# Nanobody design against a thioredoxin family protein

The target is a thioredoxin family protein from Gammaproteobacteria.

Target sequence: MKEVKVLGTGCTKCIKTIEIISKIADELNIEVQINKVTDPETIMGYGVMTTPAIIINDVNVHSGSIPHRNEIETWLRDD

Starting nanobody, numbered sequentially along the chain: QVQLVESGGGLVQAGGSLRLSCAASGRTYDIKQMGWFRQAPGKEREFVAAISYRGRVTYYADSVKGRFTISRDNAKNTVYLQMNSLKPEDTAVYYCAAFGKDSYDFSPSYVDYWGQGTQVTVSS

Predicted structure:
């Protein structure tokens, strides 16, 4: 099971990011836990400069835009 | 059209555990995501956890991650919330929620069906 943190204060891009990751995980039959992180102090603690930001295995793999499908597939298939 | 019945609420000491269940009946084929919300006295109803139709994707509010686990048994049309390491701040009425279409906002306004609620009280 992969833990995916989506950092952002509930913006439209943040919601769409969660949607796209969820749909791809379901299509690939991959177990994913999505943690929506909206608290500004917590977000600042991760040191990200832009949102939405995506943290997998404590690594910021993407920020500042809605990720593309091929990027998401790469992340979900990697260990 | 869809009825949701919660069970498993009660009084528990801080640090304790409790498992909530929510059984769906009626036109359950119309249900996609299911989840849990909670409402403490004087506060707005807030999102706790949700689970996708196939049960592969789970979502948690920041305040409960690592302590609460949502799961789903589609053969029984039932969703569960395992609550561990309970804190007095978790005291609330917990509502089962069902979405007729997938929502990634998890705002209460997108919920199509609500349960009656079950009280969870965590004493210090």
């Amino acid at each position: 099971m992969k833990e995916v943190k989506v950092l952002g204060t509930g913006c439209t891009k943040c919601i769409k990011t969660i949607e796209i990751i969820s749909k791809i995980a379901d299509e690939l039959n991959i177990e994913v836990q999505i943690n929506k992180v909206t608290d500004p102090e917590t977000i600042m603690g991760y040191g990200v400069m832009t949102t939405p930001a995506i943290i997998i295995n404590d690594v910021n793999v993407h920020s500042g835009s809605i990720p593309h499908r091929n990027e998401i597939e790469t992340w979900l298939r990697d260990d | 059209q869809v009825q949701l019945v919660e069970s498993g609420g009660g009084l528990v000491q801080a640090g304790g555990s409790l498992r909530l269940s929510c059984a769906a009946s009626g036109r359950t084929y119309d249900i996609k995501q299911m989840g849990w919300f909670r409402q403490a006295p004087g506060k707005e109803r807030e999102f706790v956890a949700a689970i996708s139709y196939r049960g592969r994707v789970t979502y948690y509010a920041d305040s409960v991650k690592g302590r609460f686990t949502i799961s789903r048994d589609n053969a029984k049309n039932t969703v569960y919330l395992q609550m561990n390491s309970l804190k007095p701040e978790d005291t609330a009425v917990y509502y089962c929620a069902a979405f007729g279409k997938d929502s990634y906002d998890f705002s209460p306004s997108y919920v199509d069906y609500w349960g009656q609620g079950t009280q969870v009280t965590v004493s210090s």

All structures here are computer models, and every effect on binding is predicted from them rather than measured.

Step 1. Ser52Tyr with Tyr59Phe, both in CDR2, is expected to weaken binding greatly. Tyr52 rests against target Asp26, which the serine only grazed. Phe59 still lies on target Ile18 and Ile34 but lacks the hydroxyl that hydrogen-bonded to Ser22. Binder Arg54 also loses its hydrogen bond to the Asp26 backbone. Either loss could matter, and the starting design remains the running best.

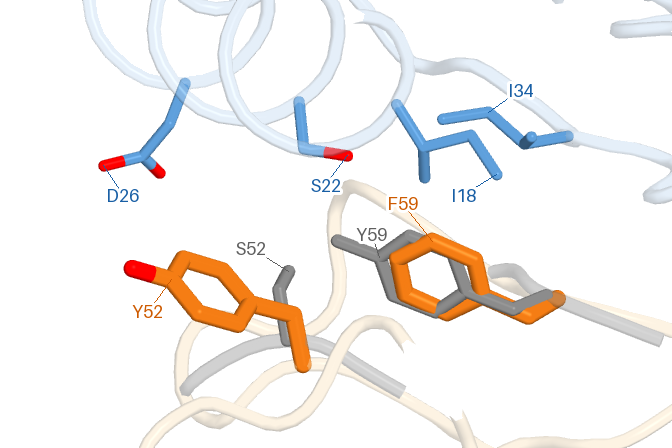
Ser52Tyr and Tyr59Phe near target Ile18, Ser22, Asp26 and Ile34, with old side chains gray, new ones orange and target residues blue. These views use one predicted model apiece and draw its polar contacts as dashes; the text follows the consensus of the predictions, so the two can differ.

Step 2. Predicted affinity following Ser52Thr turns out lower. The faint contact with target Asp26 disappears, although binder Tyr60 gains a backbone hydrogen bond to target Lys36 and binder Asp62 meets Val37. These contacts do not readily explain the drop. Ser52 stays.

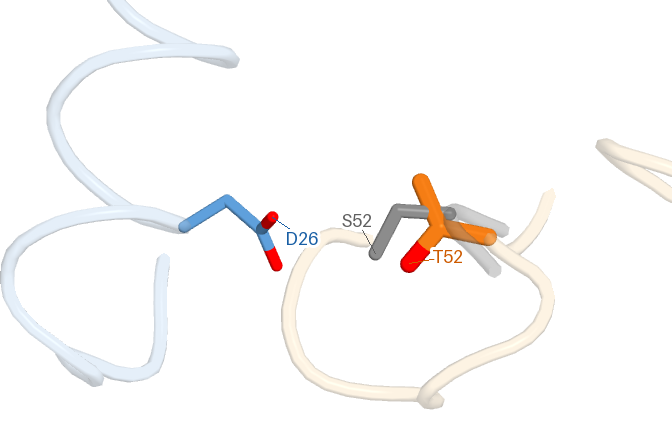
Ser52Thr beside target Asp26.

Step 3. Tyr104Phe, in CDR3, makes no real difference to predicted binding. Both rings lie against Ile18, Glu19 and Ser22 on a target helix, suggesting that the ring does the work and the hydroxyl is dispensable. Binder Arg54 picks up a hydrogen bond to target Asn29, but the running best keeps Tyr104.

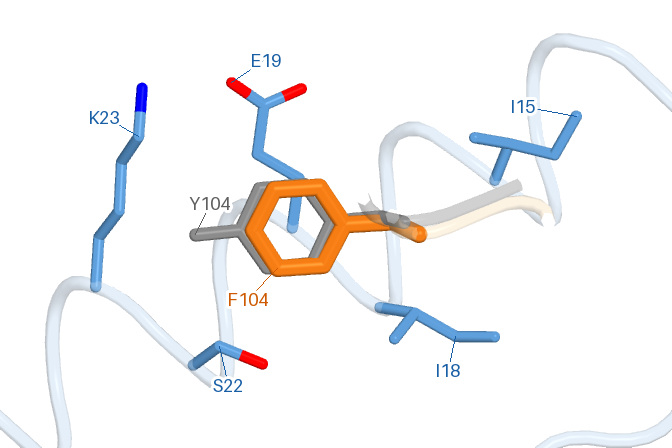
Tyr104Phe with target Ile18, Glu19 and Ser22.

Step 4. Tyr59Leu with Asp105Trp is expected to weaken binding. Leu59 keeps the hydrophobic contacts with target Ile18 and Ile34 but cannot hydrogen-bond to Ser22. In CDR3, Trp105 touches target Glu19 instead of Ile15, and its neighbor Tyr104 comes away from Ile18. New CDR2 contacts with target Ala25 and Asp26 apparently do not compensate, and both changes are dropped.

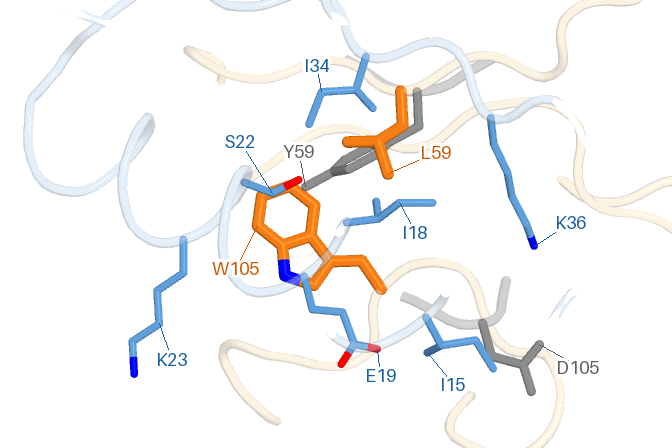
Tyr59Leu and Asp105Trp among target Ile15, Ile18, Glu19, Ser22 and Ile34.

Step 5. Predicted affinity following Thr58Ile with Tyr59Asn turns out far lower, and the model cannot place the nanobody reliably. In the running best, the Thr58 backbone pairs with Val32 and Ile34 of a target strand, while Tyr59 bridges that strand and the helix. Small, polar asparagine would cover the target's isoleucines poorly, though Ile58 may share the blame. Neither is kept.

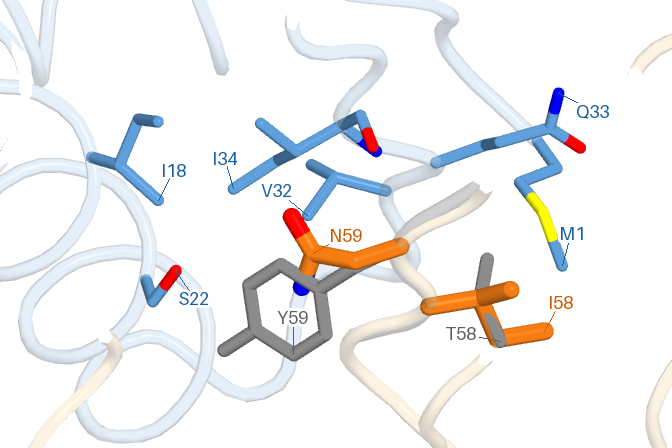
Thr58Ile and Tyr59Asn with target Ile18, Ser22, Val32 and Ile34.

Step 6. Arg56Thr, in CDR2, is predicted to improve binding. The arginine made a salt bridge with target Glu31 and a hydrogen bond to Asn29. Threonine gives these up to hydrogen-bond with Asp26 and nestle against Ile30, keeping the backbone bond to Val32. Binder Arg54 now engages Asp26 through a salt bridge and bonds to Asn29, while Tyr60 pairs with the Lys36 backbone. A short polar side chain seems to fit better where the target helix ends. This becomes the running best.

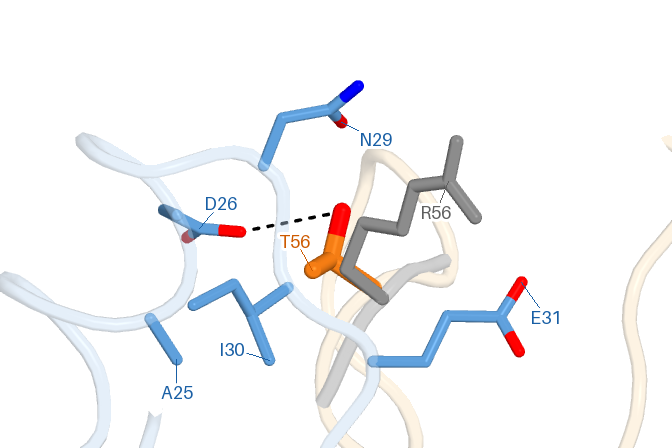
Arg56Thr near target Asp26, Asn29, Ile30 and Glu31.

Step 7. Tyr104Val with Asp105Glu is expected to weaken binding sharply, leaving no dependable model of the complex. Valine is probably too short to cover target Ile18, Glu19 and Ser22 as the ring did. Glutamate lengthens a residue that touched Ile15 and bonded to Lys36 through its backbone. The effects cannot be separated, and both changes are discarded.

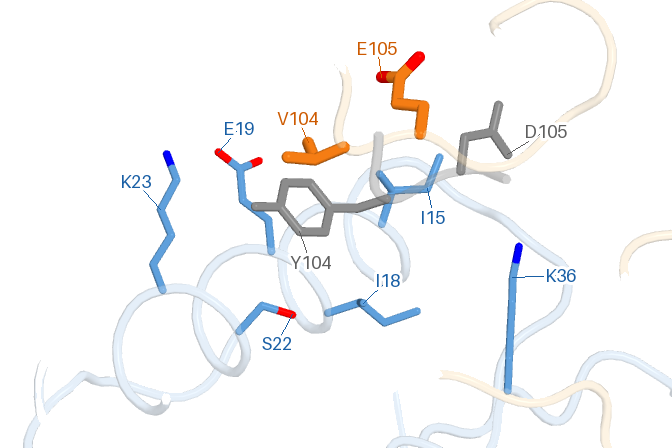
Tyr104Val and Asp105Glu laid onto the earlier design's pose, near target Ile15, Ile18, Glu19, Ser22 and Lys36.

Step 8. Predicted affinity following Lys101Arg with Tyr110Asp turns out higher. Neither CDR3 position touches the target consistently, before or after, so contacts do not explain the gain. An effect on loop shape or overall charge is possible. Both changes join the running best.

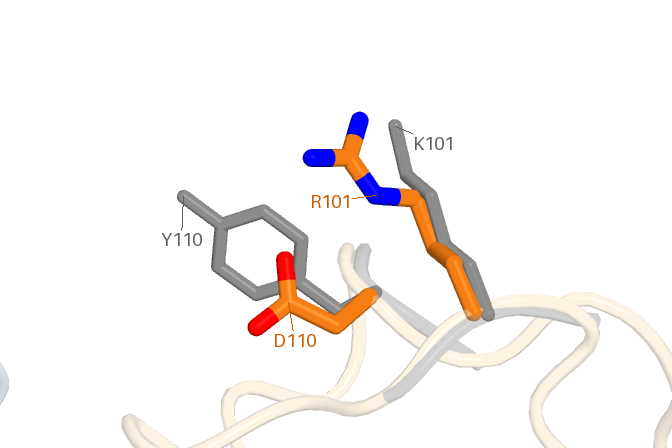
Lys101Arg and Tyr110Asp, with no target residue close enough to draw.

Step 9. Thr58Pro with Tyr104Arg severely impairs modelled binding, and no convincing arrangement of the complex emerges. Proline lacks the backbone NH used in strand pairing, so it likely disrupts the link to target Val32 and Ile34. Arginine replaces the ring on the helix with a flexible, charged chain. Either could be enough, and the running best stands.

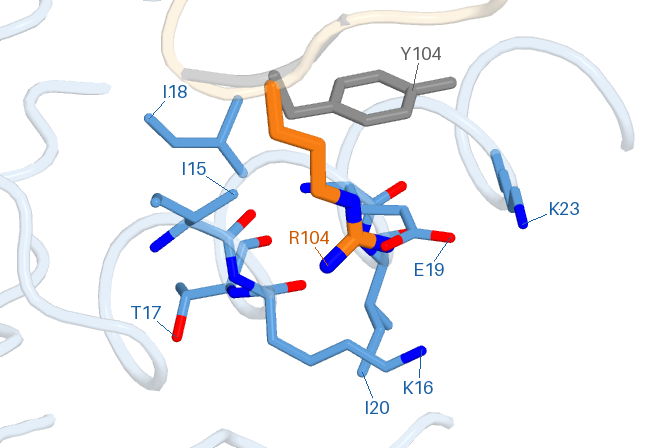
Tyr104Arg laid onto the earlier design's pose, near target Ile15, Ile18, Glu19 and Lys23.

Step 10. Val57Ile with Tyr104Pro is expected to weaken binding greatly. In CDR2, Ile57 keeps valine's contacts with target Ser22 and Ile34 and adds Ala25. Pro104 touches Ile15, Ile18 and Glu19 but no longer reaches Ser22. Binder Asp105 loses a salt bridge it has in the running best with target Lys36, and Asp62 leaves Asn35. Proline reshaping CDR3 is a plausible cause, though untested alone. Neither change is kept.

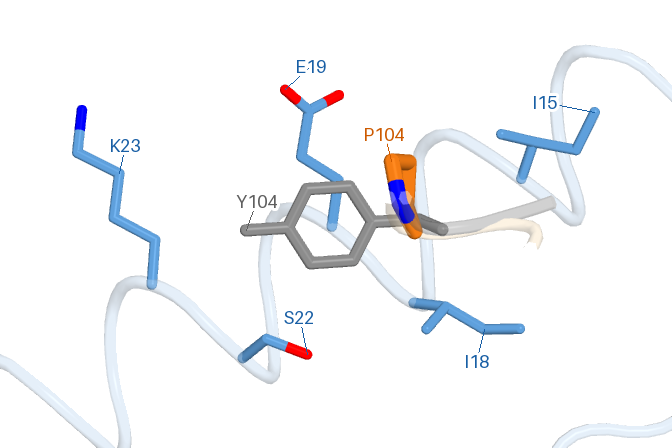
Tyr104Pro with target Ile15, Ile18, Glu19 and Ser22.

Step 11. Predicted affinity following Ser103Tyr turns out lower. Neither side chain makes lasting contact with the target, so the interface offers no direct explanation. The larger residue might disturb CDR3 next to Tyr104. Ser103 stays.

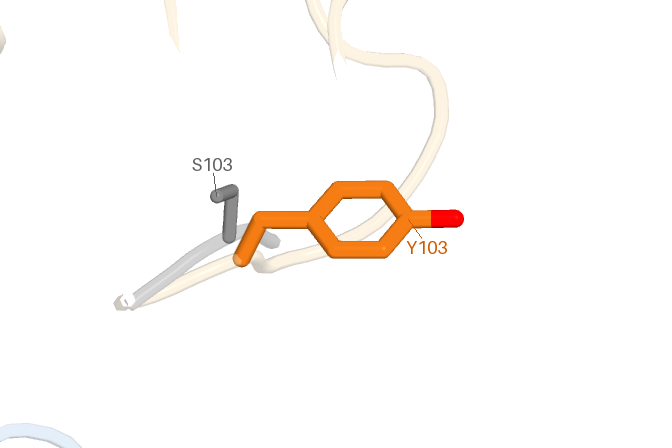
Ser103Tyr, with no target residue near enough to show.

Step 12. Thr56Gln with Tyr104Lys is predicted to impair binding severely, and the nanobody's placement becomes uncertain. Glutamine may be too long to reproduce threonine's hydrogen bond to target Asp26 and its fit against Asn29 and Ile30. Lysine removes the ring from the helix, and any attraction to target Glu19 does not rescue the pair. Both are dropped.

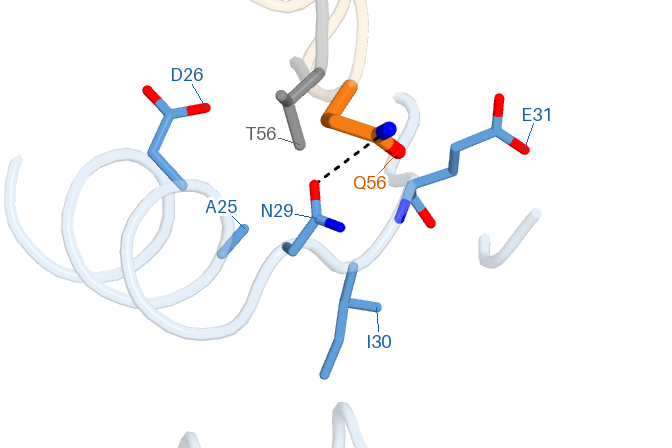
Thr56Gln near target Asp26, Asn29 and Ile30.

Step 13. Thr58Ser with Asp105Asn is expected to leave binding as is. Ser58 preserves the backbone bonds to target Val32 and Ile34. Asn105 still touches Ile15 and bonds to Lys36 through its backbone, but forfeits the salt bridge, which suggests that this charge pair contributes little. The running best is unchanged.

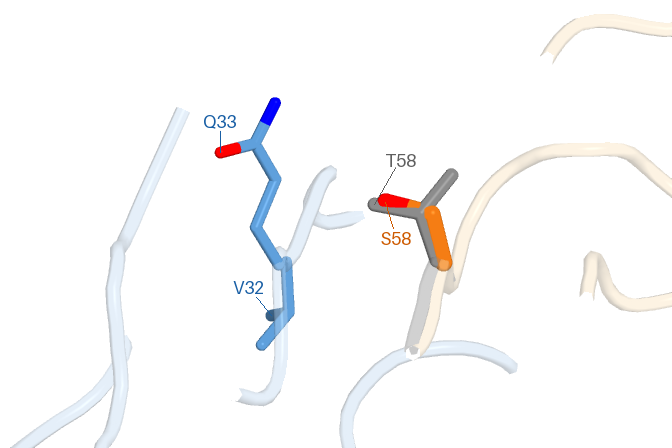
Thr58Ser beside target Val32 and Gln33.

Step 14. Predicted affinity following Val57Met turns out essentially unchanged. Methionine keeps the contacts with target Ser22 and Ile34 and extends to Val32, while binder Asp62 loses touch with Asn35. The site seems to accept a longer hydrophobic chain without rewarding it. Val57 stays.

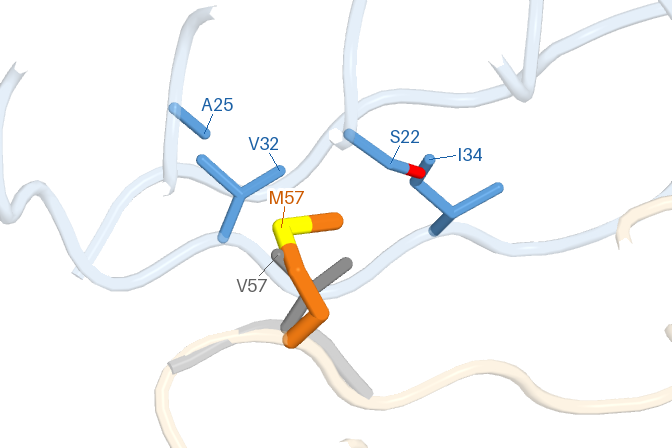
Val57Met among target Ser22, Ala25, Val32 and Ile34.

Step 15. Thr56Ser impairs predicted binding. Serine retains the hydrogen bond to target Asp26 and the backbone bond to Val32, but no longer rests on Asn29 and Ile30. Binder Asp62 also parts from target Asn35. Threonine's methyl group appears to supply useful packing, and Thr56 is retained.

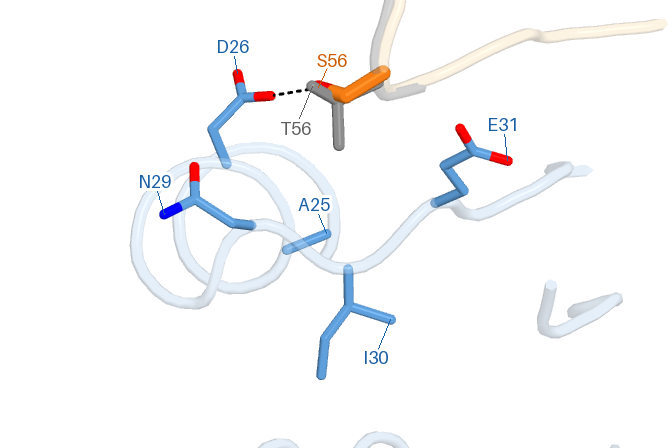
Thr56Ser near target Asp26, Asn29 and Ile30.

Step 16. Thr58Leu is expected to leave binding as is. The backbone pairing with target Val32 and Ile34 persists, leucine reaches target Met1, and binder Val57 gains contact with Val32. The lack of benefit fits a position that works mainly through its backbone. The running best keeps Thr58.

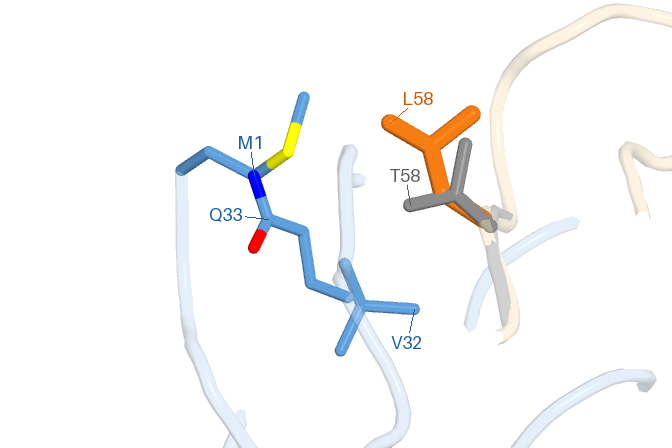
Thr58Leu with target Met1, Val32 and Gln33.

Step 17. Predicted affinity following Ser52Asn with Asp105Ala turns out higher. Asn52 just brushes target Asp26, where serine had no regular contact in the running best. Ala105 gives up the salt bridge but keeps the Ile15 contact and the backbone bond to Lys36. A small nonpolar group may suit Ile15 better than a carboxylate, though neither change is tested alone. Both are carried forward.

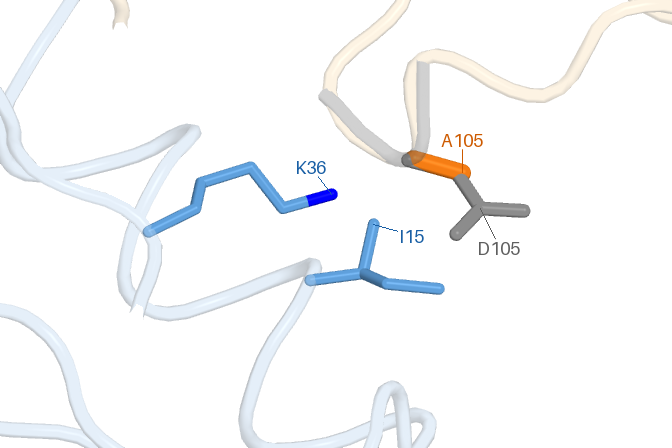
Asp105Ala with target Ile15 and Lys36.

The design from step 17 is the best overall. It carries Ser52Asn, Arg56Thr, Lys101Arg, Asp105Ala and Tyr110Asp, has a confidently modelled interface, and is predicted to bind far better than the starting nanobody.

Final sequence: QVQLVESGGGLVQAGGSLRLSCAASGRTYDIKQMGWFRQAPGKEREFVAAINYRGTVTYYADSVKGRFTISRDNAKNTVYLQMNSLKPEDTAVYYCAAFGRDSYAFSPSDVDYWGQGTQVTVSS

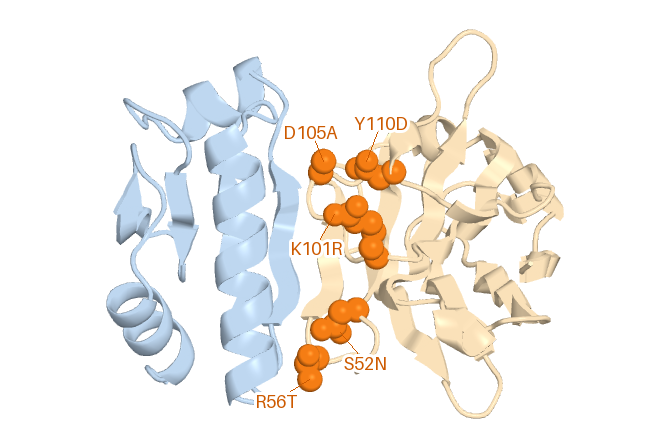
The whole final complex, with the target pale blue, the binder pale orange and side chains that differ from the start as orange spheres.

The predictions favor a binder that pairs with the target strand from Val32 to Lys36 and covers the adjacent helix. Binder positions 56, 58, 60 and 62 supply the backbone hydrogen bonds, and position 58 tolerates threonine, serine or leucine. Framework residues assist: Lys65 forms a salt bridge with target Glu3, and Phe47 joins CDR3 Phe106 against target Lys36.

Along the helix, the models favor tyrosine at binder position 59, covering target Ile18 and Ile34 while hydrogen-bonding to Ser22, and an aromatic ring at 104, either tyrosine or phenylalanine. Valine or methionine serves at 57. Near target Asp26, they favor Arg54 and a threonine at 56, which offers both a hydroxyl and a methyl group. Position 105 needs no negative charge, and alanine there with Asn52 does well. The Arg101 and Asp110 pair is also favored, for reasons the contacts do not reveal.

The predictions argue against Thr52, Ser56 and Tyr103, each unfavorable alone. They also caution against replacing Tyr59, removing the ring at 104, or introducing Tyr52, Gln56, Pro58 or Trp105, although that evidence comes only from paired changes.